Target, an SCP2 domain-containing protein from Paracoccus: MQFFDHGVHDGIWSGLLEADRAPARLYVTLRGEIVAKAILSDGPKKESWQVQVALPGQVISDGVHSLVLVADDADTDAPVQADALHLGRLALLAGTPLNRDVEAEIALLRDELELLKREFRHFAAGD

Starting antibody Fv, with heavy (HC) and light (LC) chains each numbered sequentially: VH: QVQLVQSGAEVKKPGASVKVSCKASGYDIADYAMNWMRQAPGQGLEWMGWIDKRSDYITYADKFQGRVTFTLDTSISTAYMELSRLRSDDTAVYYCARRSDEEPGALGYWGQGTLVTVSS VL: DVVMTQSPLSLPVTLGQPASISCRSSQSLLLPDGYTLLHWYLQKPGQSPQLLIYLASNRASGVPDRFSGSGSGTDFTLKISRVEAEDVGVYYCMQNANIRYTFGQGTKLEIK

Predicted structure:
């Protein structure tokens, strides 16, 4: 499953999803919380869908907001799943997309943090 | 051969509902999205939305949200569009359409259209 | 919403002469992956729309060589090199580069 990021225009994050099947859910998270759900339309090919996510106004405000496009097969009301697939990332500064070099650096730092959090849980689970 | 055959013309009173069928042949309707459009007399084409069994996603155009429902019955290869709380300005020809395989992105197969007339 | 604007809305043409129809979108239809999701349809009198041009410039199967499409971004053109009697009808551009698909108003081509 692969997402081709088409960027943000007028507060809408767009792209093309290519997959053998669409996920049951496709949504955007901010700090692990679901903040928007994707709308799909037919893609140019059989195994593709156009994706659009209307970004909430809070991510257009001042500050840096890091958004993750996530797919899973959970029920509509389920929380973010631990096995959810991360399809893309978008970082905004005052509603403006950051350049890819800055996004990449943030993503690397997050991956390292998640690894450290996992190692900490292993140490803490001295049962 | 891919073919979409729609139900016949209907005359309805304001406030009623209409359910238009679109029977597909030559392919499995579970494998492709079905799009719905309408065209008021003397007017242009207007997209109403789509339904996709592959993803279980349905998208309604904002104008029709809350009044239109798309369904599929894959056992009889038929898509349905139901429009409720009909008004006189819902008088139109309604079309179903499917994406082409050979012409990427394009709606290559269209039903013959179903005239729905809403009059008192 | 993406607004599609066609010009002219009425196009009387002498048989055998060229015709040109313009379509402008309120936002770019070019996707970063190279797709330009702009298509042209002909609706002949009493018929369903039929596909003429897909992805701005490609002729659909069975469409005569006298039809051609061009343009990118926001400005698109459909050309008919030599109009024939069977070309009468309403021409629509359509975009589906946005969740909400939209059509132009239509251009009615008539033989004068």
């Amino acid at each position: 499953m692969q997402f081709f990021d088409h960027g943000v225009h007028d507060g809408i994050w767009s792209g093309l999803l290519e997959a053998d099947r669409a996920p049951a859910r496709l949504y955007v998270t901010l700090r692990g919380e679901i903040v928007a759900k994707a709308i799909l339309s037919d893609g140019p090919k059989k195994e593709s869908w156009q994706v659009q996510v209307a970004l909430p106004g809070q991510v257009i405000s001042d500050g840096v907001h890091s958004l993750v496009l996530v797919a899973d097969d959970a029920d509509t009301d389920a929380p973010v799943q631990a096995d959810a697939l991360h399809l893309g990332r978008l970082a905004l500064l005052a509603g403006t997309p950051l350049n890819r070099d800055v996004e990449a650096e943030i993503a690397l730092l997050r991956d390292e943090l998640e690894l450290l959090k996992r190692e900490f849980r292993h140490f803490a689970a001295g049962d | 051969q891919v073919q979409l055959v729609q139900s016949g013309a209907e005359v309805k009173k304001p406030g009623a509902s209409v359910k238009v069928s679109c029977k597909a042949s030559g392919y499995d309707i579970a494998d492709y999205a079905m799009n719905w459009m309408r065209q008021a007399p003397g007017q242009g084409l207007e997209w109403m939305g789509w339904i996709d069994k592959r993803s279980d996603y349905i998208t309604y155009a904002d104008k029709f949200q809350g009044r239109v429902t798309f369904t599929l019955d894959t056992s009889i290869s038929t898509a349905y569009m139901e429009l409720s709380r009909l008004r006189s300005d819902d008088t139109a020809v309604y079309y179903c359409a499917r994406r082409s395989d050979e012409e990427p992105g394009a709606l290559g197969y269209w039903g013959q259209g179903t005239l729905v007339t809403v009059s008192s | 919403d993406v607004v599609m604007t066609q010009s002219p809305l009425s196009l009387p043409v002498t048989l055998g002469q060229p015709a040109s129809i313009s379509c402008r979108s309120s936002q770019s239809l070019l996707l970063p992956d190279g797709y330009t999701l702009l298509h042209w349809y002909l609706q002949k009198p009493g018929q369903s729309p039929q596909l003429l041009i897909y992805l701005a410039s490609n002729r659909a199967s069975g469409v005569p060589d006298r039809f051609s499409g061009s343009g990118s971004g926001t400005d698109f053109t459909l050309k008919i090199s030599r109009v024939e009697a069977e070309d009468v009808g309403v021409y629509y551009c359509m975009q589906n580069a946005n969740i909400r698909y939209t059509f132009g108003q239509g251009t009615k081509l008539e033989i004068k």

All structures were modelled, and every binding outcome is a prediction drawn from them, not a measurement.

## Variant 1

The first swaps were HC S55N/Y57F/R99L. HC S55 had grazed target A22, P23 and W49, HC Y57 had hydrogen-bonded to the target L26 backbone and touched L40, and HC R99 had salt-bridged target D42 and touched K45 and K46. Predicted affinity was far lower, and no reliable pose emerged. Losing the salt bridge may have contributed.

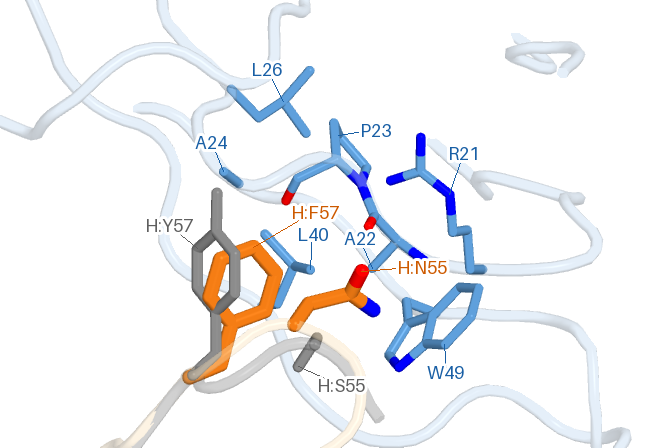
HC S55N/Y57F near target L26 and L40, with old side chains gray, new ones orange and target residues blue. Each close-up shows one of several predicted models, with close polar atoms joined by dashes; the text counts only contacts that most of the models share.

## Variant 2

HC S55I/Y57F revisited two of those positions, alongside LC P32A, whose proline had rested against target H6. The combination was predicted to strengthen binding and became the running best. HC I55 and F57 met target L40 and I39, respectively, while LC A32 touched target F4 and H6. Better hydrophobic pairing plausibly outweighed the lost hydrogen bonds.

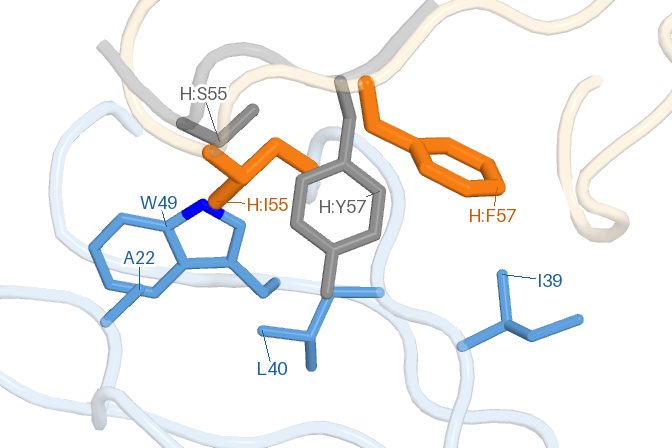
HC S55I/Y57F beside target I39 and L40.

## Variant 3

HC A33E/I55Q came with LC A97I. HC A33 had contacted target D42, HC I55 had covered target L40, and LC A97 had brushed target Q50 and Q52. A large predicted loss followed. The binder could not be placed confidently, perhaps because the new glutamate repelled target D42.

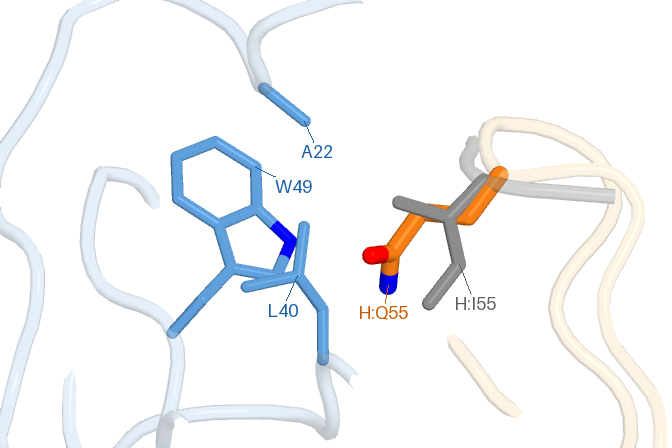
HC I55Q near target A22, L40 and W49.

## Variant 4

Before HC P104F/G105M and LC I99T, the proline had lain against target P44 and K45, the glycine had shared a backbone hydrogen bond with P44, and the isoleucine had touched target I39. Predicted affinity fell sharply. With no dependable pose, crowding of the target loop and poorer packing at I39 remained conjectures.

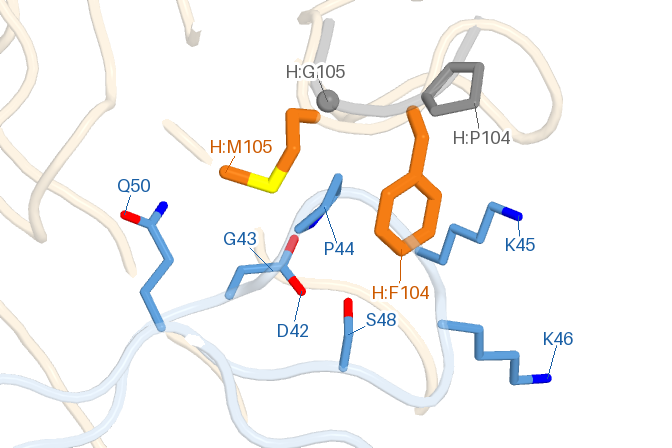
HC P104F/G105M at target G43, P44 and K45.

## Variant 5

HC D52K was combined with LC L31H/I99Q. HC D52 had sat near the like-charged target D42, LC L31 had skimmed target H6 and Q50, and LC I99 had contacted target I39. These swaps were predicted to weaken binding greatly and left the pose uncertain. Making two nonpolar residues polar may have outweighed any relief of repulsion.

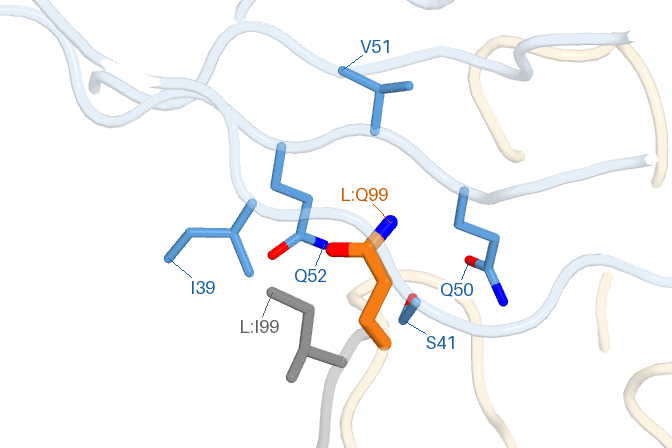
LC I99Q near target I39, S41 and Q52.

## Variant 6

HC G105A and LC Y35W/N96L altered residues that had hydrogen-bonded to target P44, K45 and Q50, respectively. The tyrosine had also touched target L16 and P44. The predicted loss was large. No trustworthy pose was available to explain it, although added bulk could have disturbed the fit.

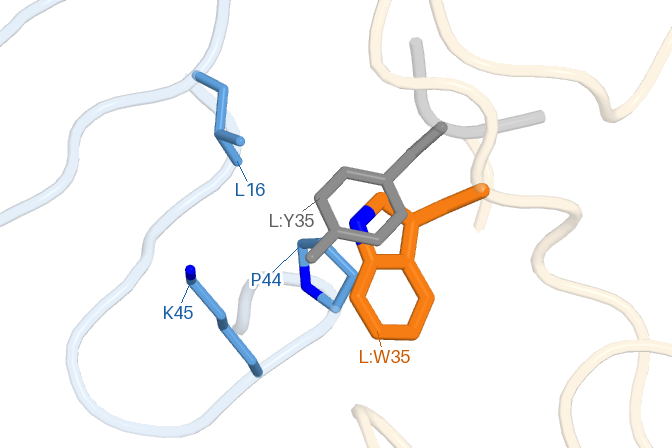
LC Y35W beside target L16, P44 and K45.

## Variant 7

HC I55Q was paired with LC A32P/A97I. HC I55 had covered target L40, LC A32 had touched target F4 and H6, and LC A97 had grazed target Q50 and Q52. Predicted affinity was far higher, making this the running best.

In a shifted pose, HC Q55 still touched target L40 and also hydrogen-bonded to its backbone, while its own backbone bonded to target K37. The restored LC P32 met target H6, and LC I97 scarcely reached target Q50. HC W50 gained contact with target I39, and HC G105 bonded to the target G43 backbone. Target D42 lost its salt bridge with HC R54, but also its unfavorable closeness to HC D52.

Glutamine's ability to both pack and hydrogen-bond probably helped. Variant 3 shared two of these swaps, so the contrast implicated HC A33E there, LC A32P here, or both.

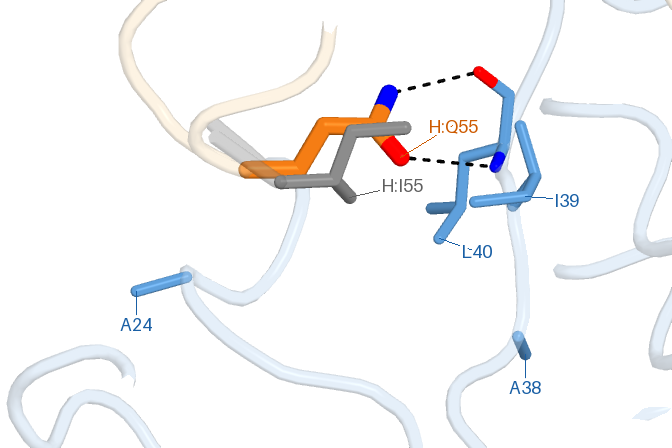
HC I55Q beside target A38, I39 and L40.

## Variant 8

HC D56G/F57L accompanied LC I97A. HC F57 had leaned on target I39, whereas HC D56 had only brushed target K37 and T76, and LC I97 target Q50. Predicted affinity was lower. HC L57 still reached target I39, but LC N98 lost its bond to target S41 and its packing against Q52, suggesting an indirect effect.

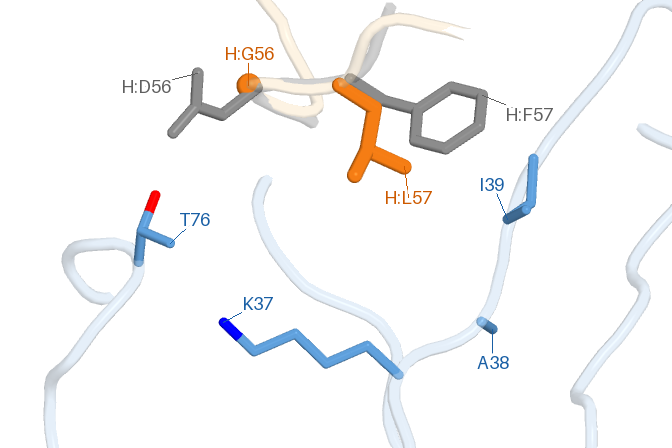
HC D56G/F57L near target K37, I39 and T76.

## Variant 9

In HC D101N with LC L37F/Y101H, only the leucine had made firm contacts, with target P44 and Q50. The aspartate had grazed target K46, and the tyrosine target S41 and D42. Predicted affinity was essentially unchanged, and the running best stood. LC F37 added target G43, while LC L31 lost target P44, possibly an even trade.

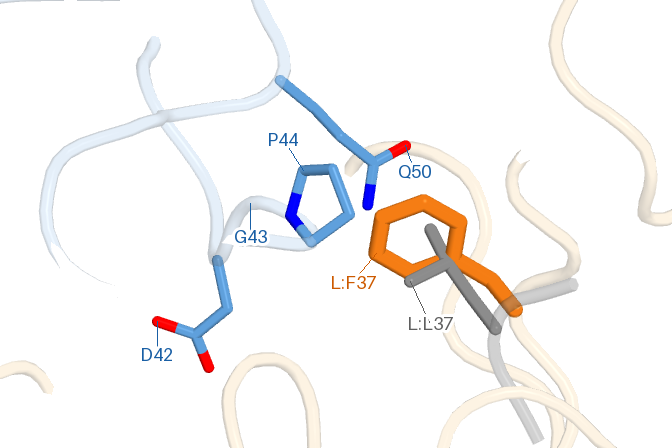
LC L37F beside target G43, P44 and Q50.

## Variant 10

Next came HC R54F with LC Y35W/I99V. HC R54 had hydrogen-bonded to the target A22 backbone and touched the like-charged R21. LC Y35 had contacted target P44 and K45, and LC I99 target I39 and Q52. Binding was predicted to weaken markedly. Both new rings found packing partners, but the hydrogen bond and position 99's contact with target Q52 disappeared, either a plausible cause.

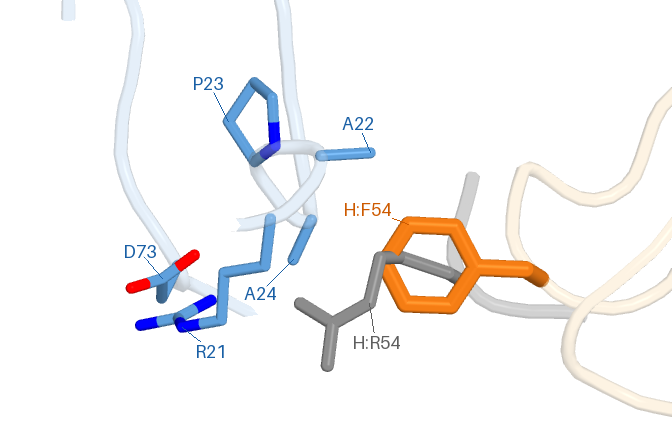
HC R54F near target R21, A22 and P23.

## Variant 11

LC D33E/L37F/N98D replaced an aspartate on target H6 and L16, a leucine on target P44 and Q50, and an asparagine hydrogen-bonded to target S41, Q50 and Q52. With no clear predicted gain or loss, the swaps were not kept. LC E33 preserved its contacts and LC D98 lost its bonds, perhaps offset by a new bond from LC Y101 to target D42.

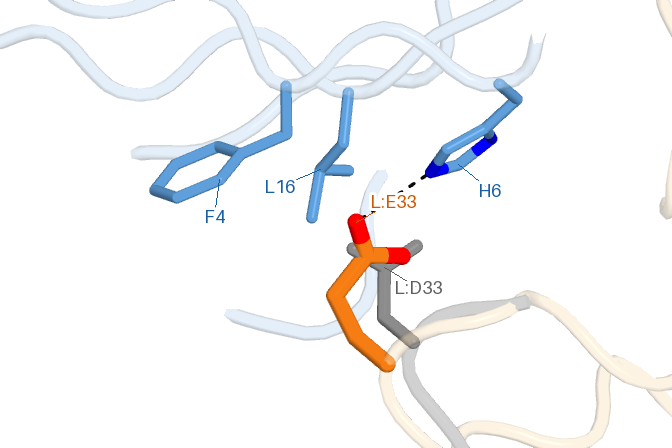
LC D33E beside target F4, H6 and L16.

## Variant 12

HC D56E joined LC L37T/N98D. HC D56 had skimmed target K37 and T76, LC L37 had touched target P44 and Q50, and LC N98 had bonded to target S41, Q50 and Q52. The result was a predicted loss. HC E56 hydrogen-bonded to target T76, but apparently could not compensate for both LC positions nearly losing touch with the target.

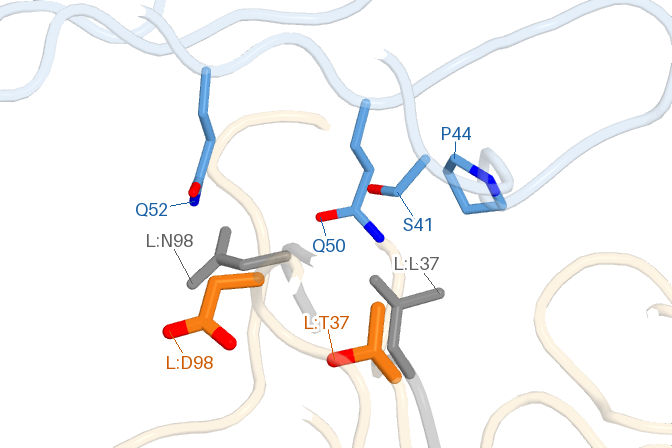
LC L37T/N98D near target S41, P44, Q50 and Q52.

## Variant 13

HC R54N/E102A was tried with LC I99L. HC R54 had engaged target R21 and A22, LC I99 had met target I39 and Q52, and HC E102 had lacked a stable partner. Predicted affinity dropped steeply. The pose was unresolved, though the overlap with variant 10 cast suspicion on HC 54 or LC 99.

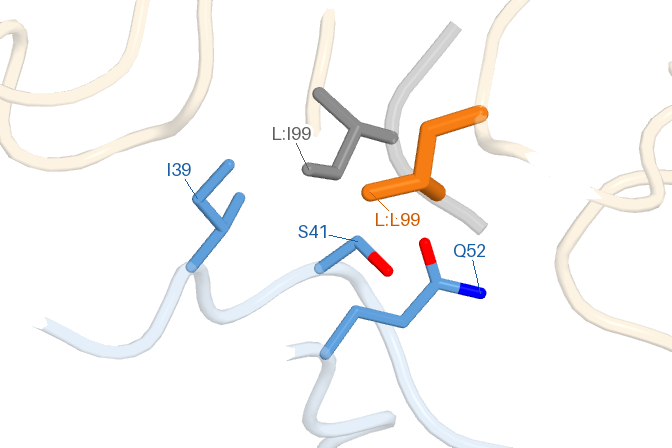
LC I99L beside target I39, S41 and Q52.

## Variant 14

HC Q55Y and LC D33E/N98D changed the glutamine bonded to target K37 and L40, the aspartate at target H6 and the asparagine at target S41, Q50 and Q52. They were predicted to weaken binding. HC Y55 touched target A22 and L40 without hydrogen bonds. That seemed the likeliest cause, since variant 11 had tolerated both LC swaps, albeit alongside LC L37F.

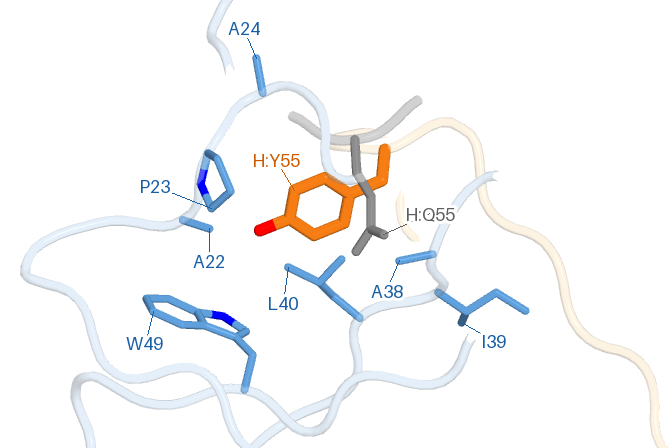
HC Q55Y near target A22 and L40.

## Variant 15

LC L31V/P32R/Y35N altered a loop that had covered target H6, P44 and K45. Predicted affinity was much lower. LC R32 gained hydrogen bonds to target D5 and H6, but LC D33 let go of H6, and LC N35 did not reach target K45. Those losses may have dominated.

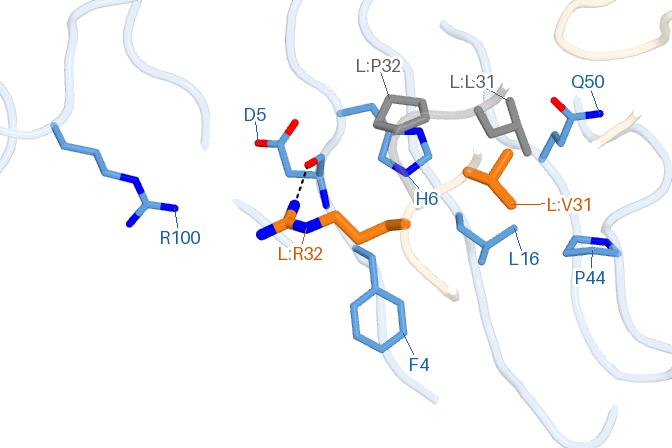
LC L31V/P32R beside target F4, D5, H6 and P44.

## Variant 16

HC Q55N/R99L came with LC D33E. The old residues had bonded, in turn, to target K37 and L40, to D42, and to H6. A predicted loss resulted. LC E33 kept its contacts, whereas the shorter HC N55 lost its hydrogen bonds and the uncharged HC L99 lost the salt bridge, suggesting that packing alone was insufficient.

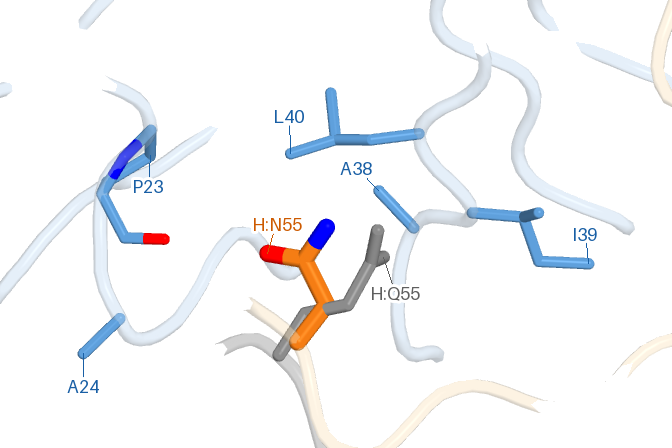
HC Q55N near target A38, I39 and L40.

## Variant 17

HC G105V was combined with LC L55F/N98L. The glycine had bonded to target G43, the leucine had touched target P44, and the asparagine had bonded to target S41, Q50 and Q52. Predicted affinity held roughly steady, leaving the running best in place. HC V105 made no lasting contact, but LC F55 stayed on target P44 and LC L98 kept both backbone bonds, which may have sufficed.

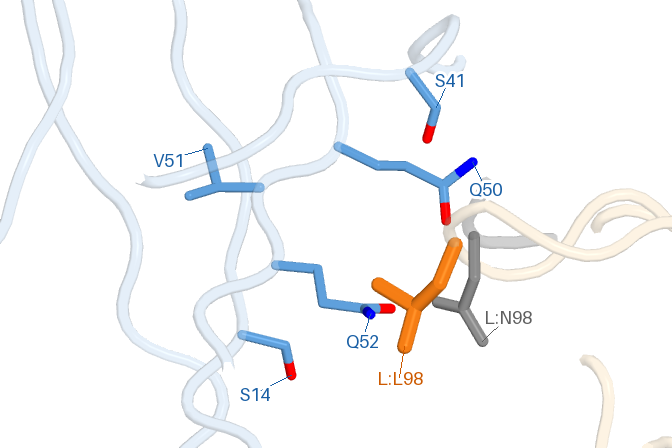
LC N98L beside target S14, S41, Q50 and Q52.

## What the predictions favored

Variant 7 was best overall, with far higher predicted affinity than the start, from which it differed by HC S55Q/Y57F and LC A97I.

Final sequence: VH: QVQLVQSGAEVKKPGASVKVSCKASGYDIADYAMNWMRQAPGQGLEWMGWIDKRQDFITYADKFQGRVTFTLDTSISTAYMELSRLRSDDTAVYYCARRSDEEPGALGYWGQGTLVTVSS VL: DVVMTQSPLSLPVTLGQPASISCRSSQSLLLPDGYTLLHWYLQKPGQSPQLLIYLASNRASGVPDRFSGSGSGTDFTLKISRVEAEDVGVYYCMQNINIRYTFGQGTKLEIK

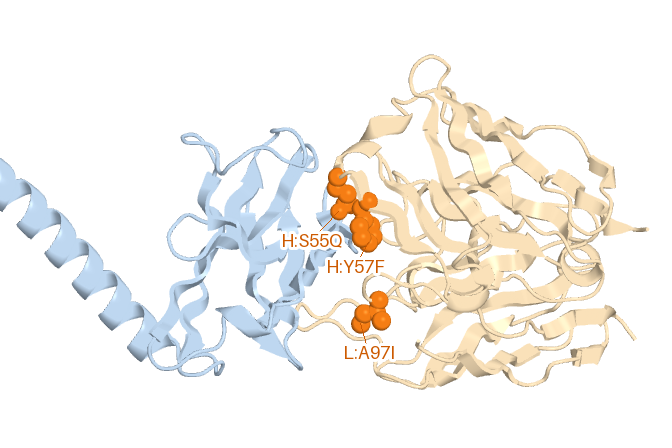
The final complex, with the target pale blue, the binder pale orange and side chains changed from the start as orange spheres.

The predictions favored a binder that followed target I39 to K45 with both nonpolar packing and backbone hydrogen bonds. At HC 55, glutamine appeared to offer the right reach and polarity for target L40. Aromatic HC W50 and F57 and branched LC I99 covered target I39, positive HC R99 paired with target D42, and HC R54 bonded to target A22. HC P104 and LC Y35 and L37 supplied rings and hydrophobic bulk around target P44, while LC L31, P32 and D33 held target H6.

LC 33 appeared to accept glutamate, LC 37 phenylalanine, and LC 98, which bonded largely through its backbone, leucine. The predictions argued against removing the charge at HC 99 or adding an acid beside target D42. Every variant that replaced HC R54, LC Y35 or LC I99 showed a large predicted loss. Because swaps always came in groups, these single-position preferences remained inferences.